# Minibinder variants against a bacterial DUF4258 domain-containing protein

Target sequence: MKTALDLRSIDWERHVLERLLQRSIPREAVIEVLKIGECIEDYPDDRPFPSGLFLGWHGGKPLHVVVALNELAPRLFIITAYEPDLKHFEPDFRTRRGQ

Starting binder sequence: QEVSEALPAPALLREVSEEELREIERLASSPEGLPELFRRYANAELEIDGDRVRVRPDRPAVPPDEVYEYSREEAEEFRRRMLALAREQLAARQ

Computed backbone of the complex, before any changes:
Amino acid sequence: MKTALDLRSIDWERHVLERLLQRSIPREAVIEVLKIGECIEDYPDDRPFPSGLFLGWHGGKPLHVVVALNELAPRLFIITAYEPDLKHFEPDFRTRRGQ
Amino acid sequence: QEVSEALPAPALLREVSEEELREIERLASSPEGLPELFRRYANAELEIDGDRVRVRPDRPAVPPDEVYEYSREEAEEFRRRMLALAREQLAARQ
């Protein structure tokens, strides 16, 4: 997943862009998380392509980015991005509560 | 970075077997096949309610309240595109 992130092909679906605007998440923050953030969950069996959950930080706040990788094209598809909350994650924002 | 209006269906079809292409063609041939098409090939649950189509990603990393709404016409455009891609790929294999 991380090696493919240096490729220059990122697809942004319209609904993702609307979601980012609603959540006040700039596209530059998403790109930064994918470049220098940490892959904290990996889903190799996701369809149509394998996906991962990345943790990074923007403006001092945690940011989760869900991305899929078509290794053949190669292209990255941003599925969603959100600020994780403490109801669902431990304070490190990498560990799900209830585990 | 350009805004994409489409799911990554073209790249998906590059790896799909002939049998899978025929199944995609069958499912995309009518609006009633869309929910199964999404379940099998997009990790998503699709629910049709009048003129609204709701798509709920079925992915562990996506929050459970993440729902995308489409018009019925947008869903039909996606269906027609998937059908056309499946037929194009099947024809290329003859």
């Amino acid at each position: 997943m991380k090696t493919a992130l240096d490729l220059r092909s990122i697809d942004w679906e319209r609904h993702v862009l609307e979601r980012l605007l609603q959540r006040s998440i700039p596209r530059e923050a998403v790109i930064e998380v994918l470049k220098i953030g940490e892959c904290i969950e990996d889903y190799p069996d996701d369809r149509p392509f394998p996906s991962g959950l990345f943790l990074g930080w923007h403006g001092g706040k945690p940011l989760h980015v869900v991305v899929a990788l078509n290794e053949l094209a190669p292209r990255l598809f941003i599925i969603t991005a959100y600020e994780p909350d403490l109801k669902h994650f431990e304070p490190d924002f990498r560990t799900r509560r209830g585990q | 970075q350009e805004v994409s209006e489409a799911l990554p269906a073209p790249a998906l079809l590059r790896e799909v077997s002939e049998e899978e292409l025929r199944e995609i063609e069958r499912l995309a041939s009518s609006p009633e096949g869309l929910p199964e098409l999404f379940r099998r090939y997009a990790n998503a649950e699709l629910e049709i309610d009048g003129d609204r189509v709701r798509v709920r990603p079925d992915r562990p990393a996506v929050p459970p309240d993440e729902v995308y709404e489409y018009s019925r016409e947008e869903a039909e455009e996606f269906r027609r595109r998937m059908l056309a891609l499946a037929r194009e790929q099947l024809a290329a294999r003859q």

All structures and effects described here are computed predictions, not measurements.

## L7E+D51G+P60G

L7E+D51G+P60G is expected to reduce affinity relative to the starting design, which is kept. Neither binder can be placed reliably on the target, so contacts cannot explain the difference. All three replacements lie in loops, where the glycines may add unhelpful flexibility.

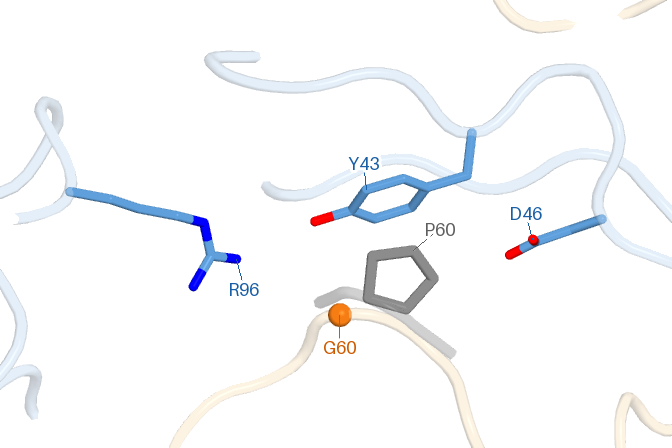
P60G with target Tyr43, Asp46 and Arg96; close-ups show the old side chain in gray, the new one in orange and target residues in blue. The close-ups each come from a single predicted structure, whose polar contacts are dashed; the text goes by what most predictions agree on, which may be fewer bonds.

## E15Q

E15Q is expected to enhance affinity. The binder now adopts a defined position, with Gln15 in its first helix resting against target Leu72. Glutamine keeps the size of glutamate without its charge, which may suit a hydrophobic neighbor, although there are no dependable earlier contacts to compare. This mutant becomes the best design so far.

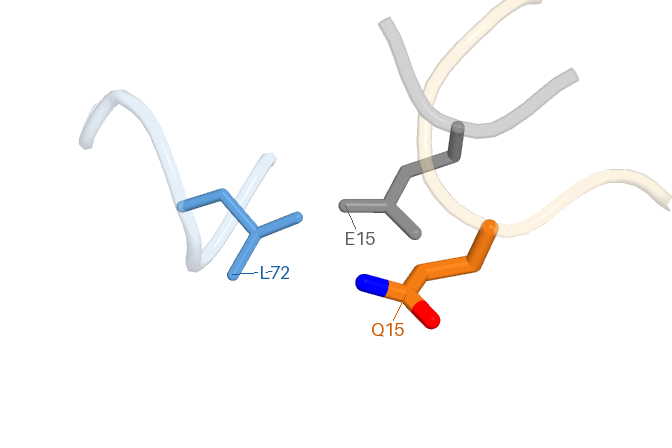
E15Q beside target Leu72.

## Y41E

The replacement Y41E is expected to reduce affinity and is dropped. Tyr41, in the binder's third helix, lies against target Arg47. Glutamate keeps that contact and adds a salt bridge, yet apparently this does not make up for losing a broad aromatic face beside the arginine.

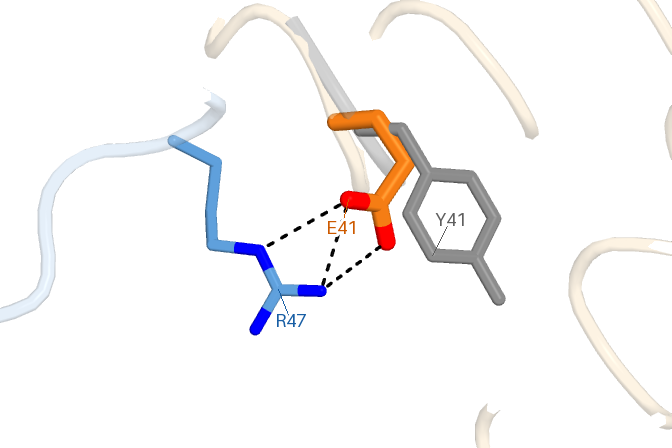
Y41E next to target Arg47.

## E66A+E69F+Y70L

E66A+E69F+Y70L is expected to reduce affinity greatly and is not kept. In the best design so far, the binder's loop residue Glu66 forms salt bridges with target Arg19 and Arg23 and a hydrogen bond to target Thr80. In the binder's third strand, Glu69 makes a backbone hydrogen bond to target His15, while Tyr70 leans on that histidine and hydrogen-bonds to target Glu13. The mutant has no reliable placement, plausibly because alanine and leucine cannot supply the polar side-chain bonds.

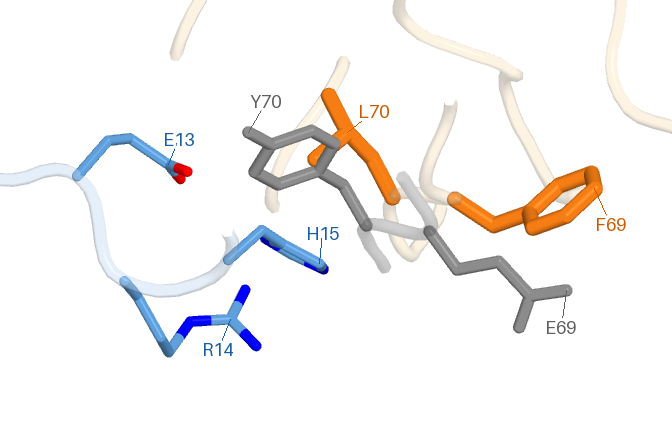
Y70L and E69F, overlaid on the earlier design's pose, with target Glu13, Arg14 and His15.

## V3M+L12F

Together, V3M+L12F are expected to enhance affinity greatly, and both are carried forward. In the binder's first helix, Leu12 reaches only target Pro48, whereas Phe12 covers target Arg47, Pro48 and Phe49, a loop that seems to suit a flat ring. Binder Val3 touches target Leu17, but Met3 has no lasting partner.

The binder also shifts: its Gln15 gains a hydrogen bond to target Asn70 and its Glu66 settles against target Thr80. Binder Glu2 leaves the like charge of target Asp11, giving up bonds to target Trp12 and Arg75. The gain cannot be assigned to either replacement alone.

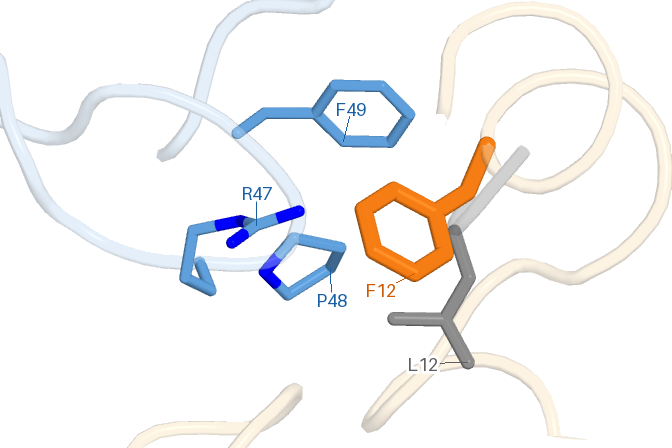
L12F with target Arg47, Pro48 and Phe49.

## A11I+P60Y+V67D

A large reduction in affinity is expected from A11I+P60Y+V67D, which is set aside. Beforehand, binder Ala11 only grazes target Phe49 and Asn70. Binder Pro60 sits against target Tyr43 with a backbone hydrogen bond to target Arg96, and binder Val67 makes a backbone hydrogen bond to target Arg19. The mutant's position is uncertain. Replacing the latter two residues may distort the loop that presents those backbone groups.

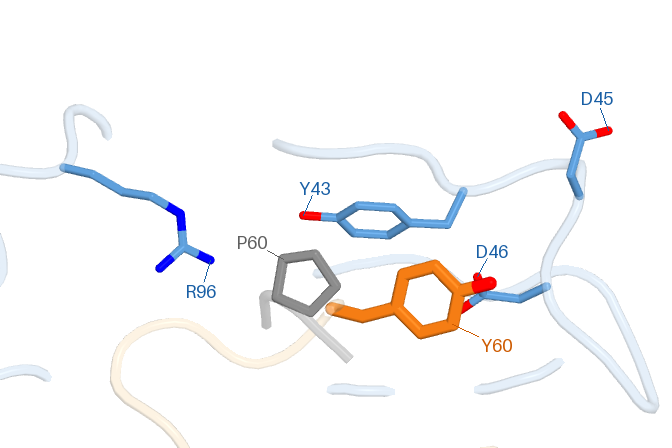
P60Y, overlaid on the earlier design's pose, with target Tyr43, Asp45, Asp46 and Arg96.

## Q1E+E20W+P63Y

Q1E+E20W+P63Y is expected to reduce affinity sharply and is discarded. Binder Gln1 merely brushes target Arg14, but Glu20 in the binder's second helix forms a salt bridge with target Arg47, and binder Pro63 rests on target Tyr82. No dependable arrangement emerges for the mutant. Tryptophan cannot keep the charge pair, and tyrosine may fit poorly where the compact proline meets an aromatic ring.

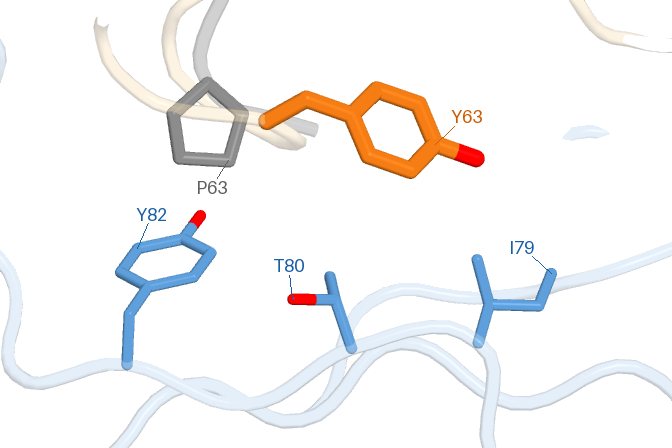
P63Y near target Ile79, Thr80 and Tyr82.

## E5R+F12I+N43E

The mutant E5R+F12I+N43E is expected to reduce affinity greatly, leaving the best design so far unchanged. Binder Glu5 lies against the like-charged target Glu13, while Arg5 forms a salt bridge with target Asp11. However, binder Ile12 retains only target Pro48 from the patch that phenylalanine covers. Binder Glu43 keeps the asparagine's hydrogen bond to the backbone of target Arg47 but puts a negative charge against target Asp46. Lost packing and new repulsion probably outweigh the salt bridge.

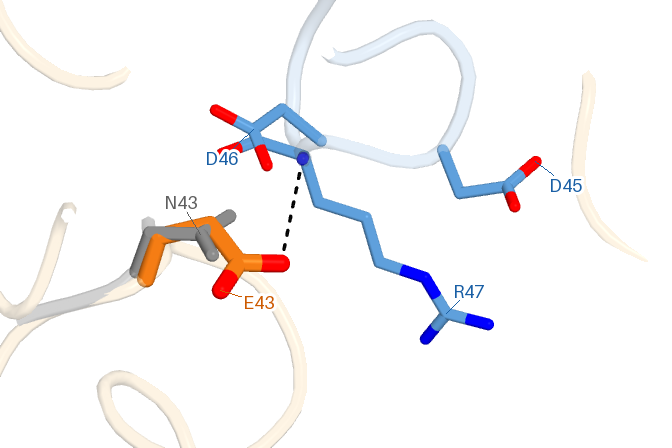
N43E with target Asp45, Asp46 and Arg47.

## A42L+P63I+E66K

With A42L+P63I+E66K, affinity is expected to be much reduced, and none of the three is retained. Binder Ala42 makes only glancing contact with target Arg47 and Pro48, while binder Pro63 meets target Tyr82 and binder Glu66 engages target Arg19, Arg23 and Thr80. The mutant cannot be positioned with confidence. Lysine would likely be repelled by target Arg19 and Arg23, though the other replacements may contribute.

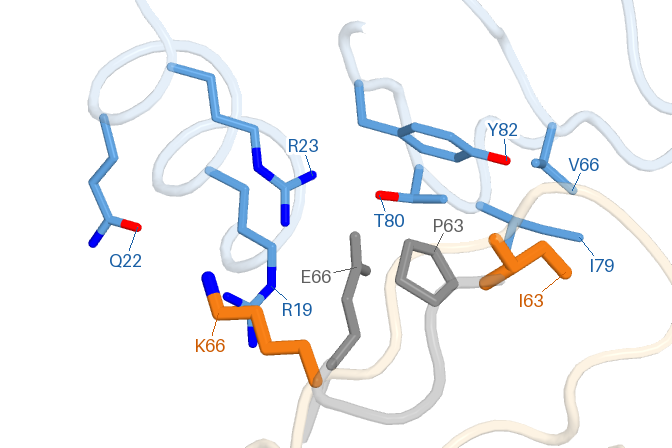
E66K and P63I, overlaid on the earlier design's pose, with target residues including Arg19, Arg23, Thr80 and Tyr82.

## E5F+F12M

E5F+F12M is expected to reduce affinity and is not adopted. Binder Phe5 removes the like-charge contact with target Glu13 but only skims that residue and target His15. Binder Met12 touches target Phe49 and Phe77, giving up target Arg47 and Pro48. Among other adjustments, binder Glu23 takes over the salt bridge to target Arg47 from binder Glu20. Flexible methionine may cover this target loop less well than a ring does.

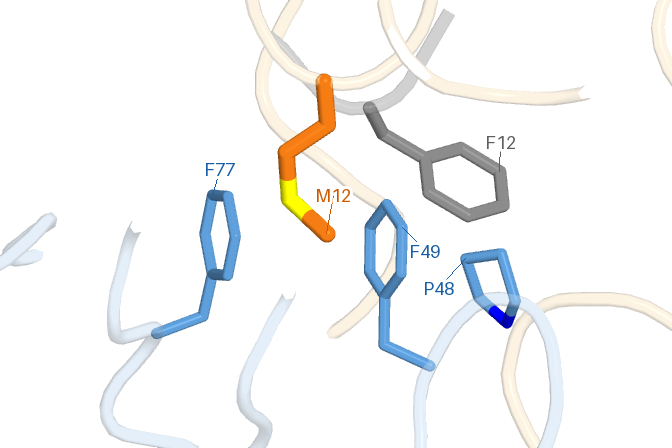
F12M with target Pro48, Phe49 and Phe77, the old binder overlaid on the new pose.

## A11E

A11E is expected to leave affinity about the same, so the best design so far stands. In the binder's first helix, Ala11 lightly contacts target Phe49 and Asn70, and Glu11 just reaches that asparagine. Neither side chain appears to contribute much in this arrangement.

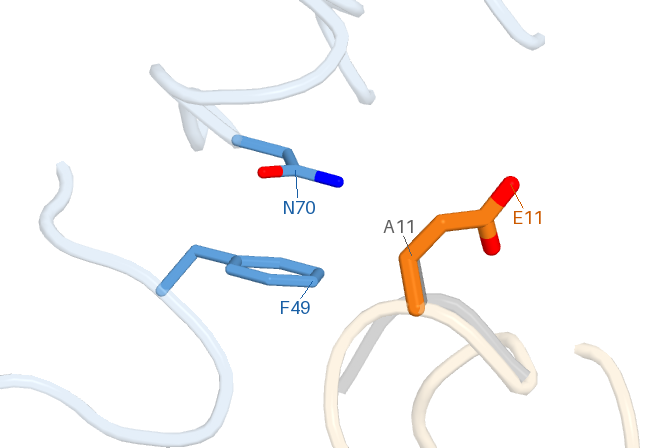
A11E near target Phe49 and Asn70.

## E5I+P8G+A11E

E5I+P8G+A11E is expected to enhance affinity and becomes the best design so far. In place of an acid beside target Glu13, binder Ile5 nestles against target Asp11, Glu13 and Phe77 and makes a backbone hydrogen bond to that glutamate. Binder Gly8 loses the proline's contacts with target Pro48 and Phe49, but binder Ala6 takes them up and also reaches target Phe77.

Binder Glu11 now forms a salt bridge with target Arg75. Since A11E alone changes little, this pairing seems to depend on the accompanying replacements in the N-terminal loop.

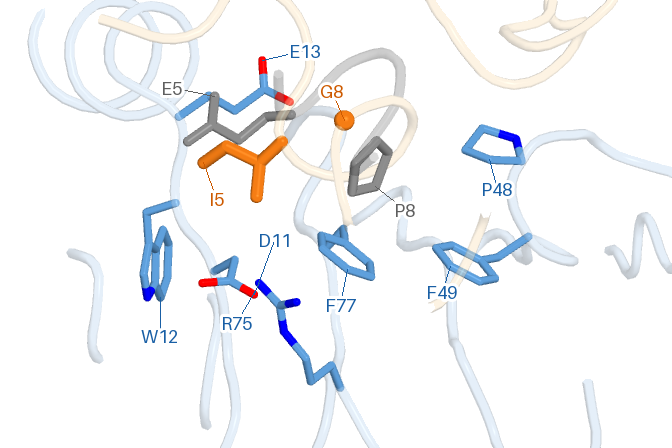
E5I and P8G with target residues including Asp11, Glu13, Pro48, Phe49 and Phe77.

## V62E+E74D

V62E+E74D is expected to reduce affinity substantially and is dropped. The binder's loop residue Val62 fits against target Val66 and Thr80. Glu62 hydrogen-bonds to that threonine and touches target Tyr82, but leaves the hydrophobic valine. In the binder's fourth helix, Asp74 loses the glutamate's salt bridge to target Arg14, perhaps because it is shorter. The binder shifts too, pulling its Ile5 away from target Asp11 and Glu13.

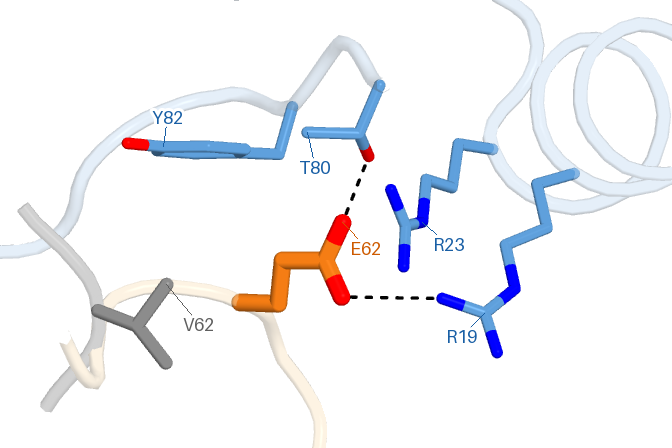
V62E with target Arg19, Arg23, Thr80 and Tyr82, the old binder overlaid on the new pose.

## S4G+Y68K

Greatly reduced affinity is expected for S4G+Y68K, so neither replacement is kept. Binder Ser4 has only a faint contact with target Glu13, which glycine loses. Tyr68, in the binder's third strand, lies across target His15 and Arg19, whereas Lys68 loses this packing and brings a positive charge near the arginine. That is the likelier cause, although the binder also moves and its Ile5 leaves target Asp11 and Glu13.

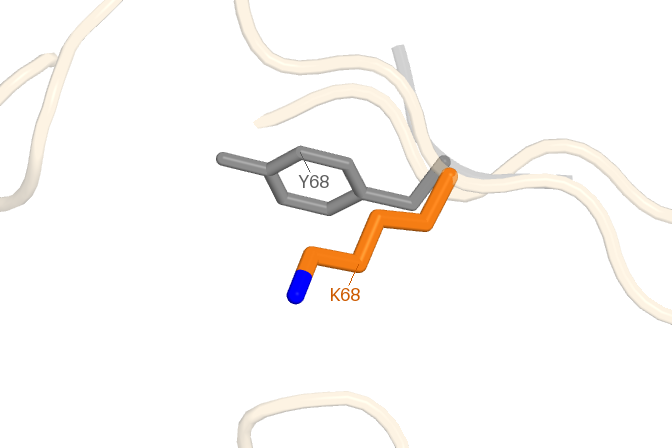
Y68K, with the old binder overlaid on the new pose and no target residue near enough to draw.

## R59E

On its own, R59E is expected to reduce affinity greatly, and the arginine stays. From its loop, binder Arg59 forms a salt bridge with target Asp46, hydrogen-bonds to the backbone of target Arg47 and lies along target Ile79. Glutamate can neither pair with the aspartate nor donate that hydrogen bond. The binder docks differently, with its Glu59 engaging target Arg19, Arg23 and Thr80, the site that binder Glu66 otherwise occupies. These new bonds apparently do not compensate.

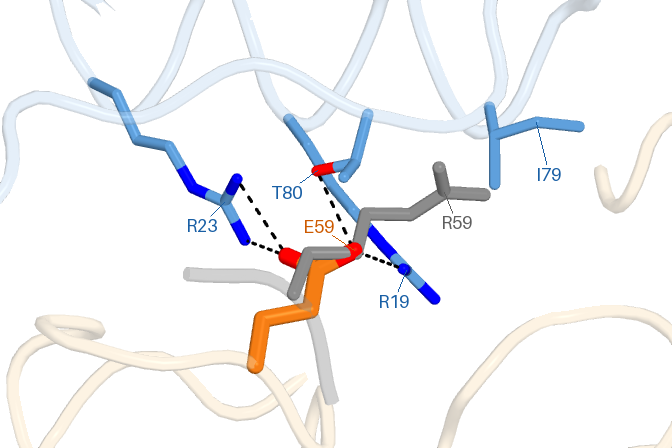
R59E with target Arg19, Arg23, Ile79 and Thr80, the old binder overlaid on the new pose.

## P60V

P60V is expected to reduce affinity by a wide margin and is not carried forward. Binder Pro60 contacts target Tyr43 and makes a backbone hydrogen bond to target Arg96, while Val60 only grazes target Thr80. The binder shifts, and its Ile5 parts from target Asp11 and Glu13. Because valine is also small and nonpolar, the loss suggests that proline's ring and constrained backbone shape this loop. The earlier mutants containing P60G and P60Y are consistent with that reading.

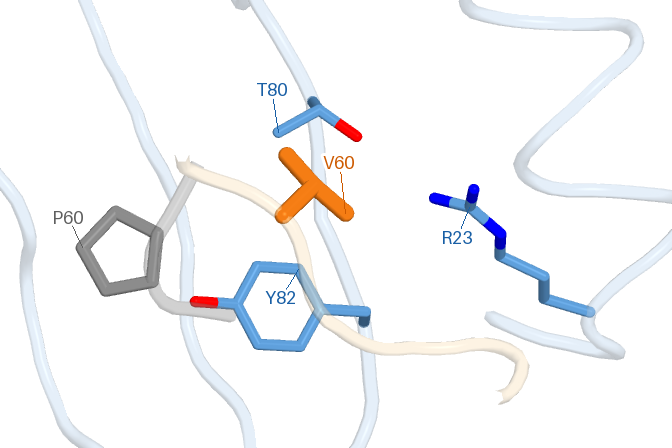
P60V with target Arg23, Thr80 and Tyr82, the old binder overlaid on the new pose.

## V3M+E5I+P8G+A11E+L12F+E15Q

The best design overall combines these six replacements. They are expected to enhance affinity greatly over the starting design, and the interface is predicted with confidence.

Final binder sequence: QEMSIALGAPEFLRQVSEEELREIERLASSPEGLPELFRRYANAELEIDGDRVRVRPDRPAVPPDEVYEYSREEAEEFRRRMLALAREQLAARQ

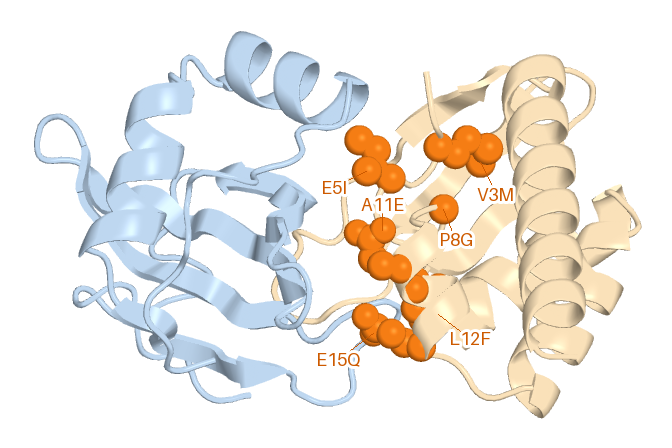
The final complex, with the target in pale blue, the binder in pale orange and side chains that differ from the start as orange spheres.

## What this target wants from a binder

The predictions favor an interface built around binder residues 59 to 70. Single replacements give the clearest support to Arg59, opposite target Asp46, and Pro60, against target Tyr43. Combined replacements suggest keeping a small hydrophobic residue at binder position 62 for target Val66, proline at 63 for target Tyr82, and an acid at 66 for target Arg23. They likewise support tyrosines at 68 and 70 around target His15, and glutamate at 74 to reach target Arg14.

Along target Arg47, Pro48 and Phe49, aromatic side chains are favored: binder Tyr41 and, though never changed alone, binder Phe12. Neutral glutamine is preferred to glutamate at binder position 15, beside target Leu72. Near the binder's N terminus, Ile5, Gly8 and Glu11 are favored as a set, bringing packing against target Phe77 and a salt bridge to target Arg75.

The predictions argue against acids near target Asp46, lysines near target Arg19 and Arg23, and replacing the binder's prolines at 60 and 63. A new salt bridge is no guarantee of higher predicted affinity when it costs aromatic packing or moves the binder off its other contacts.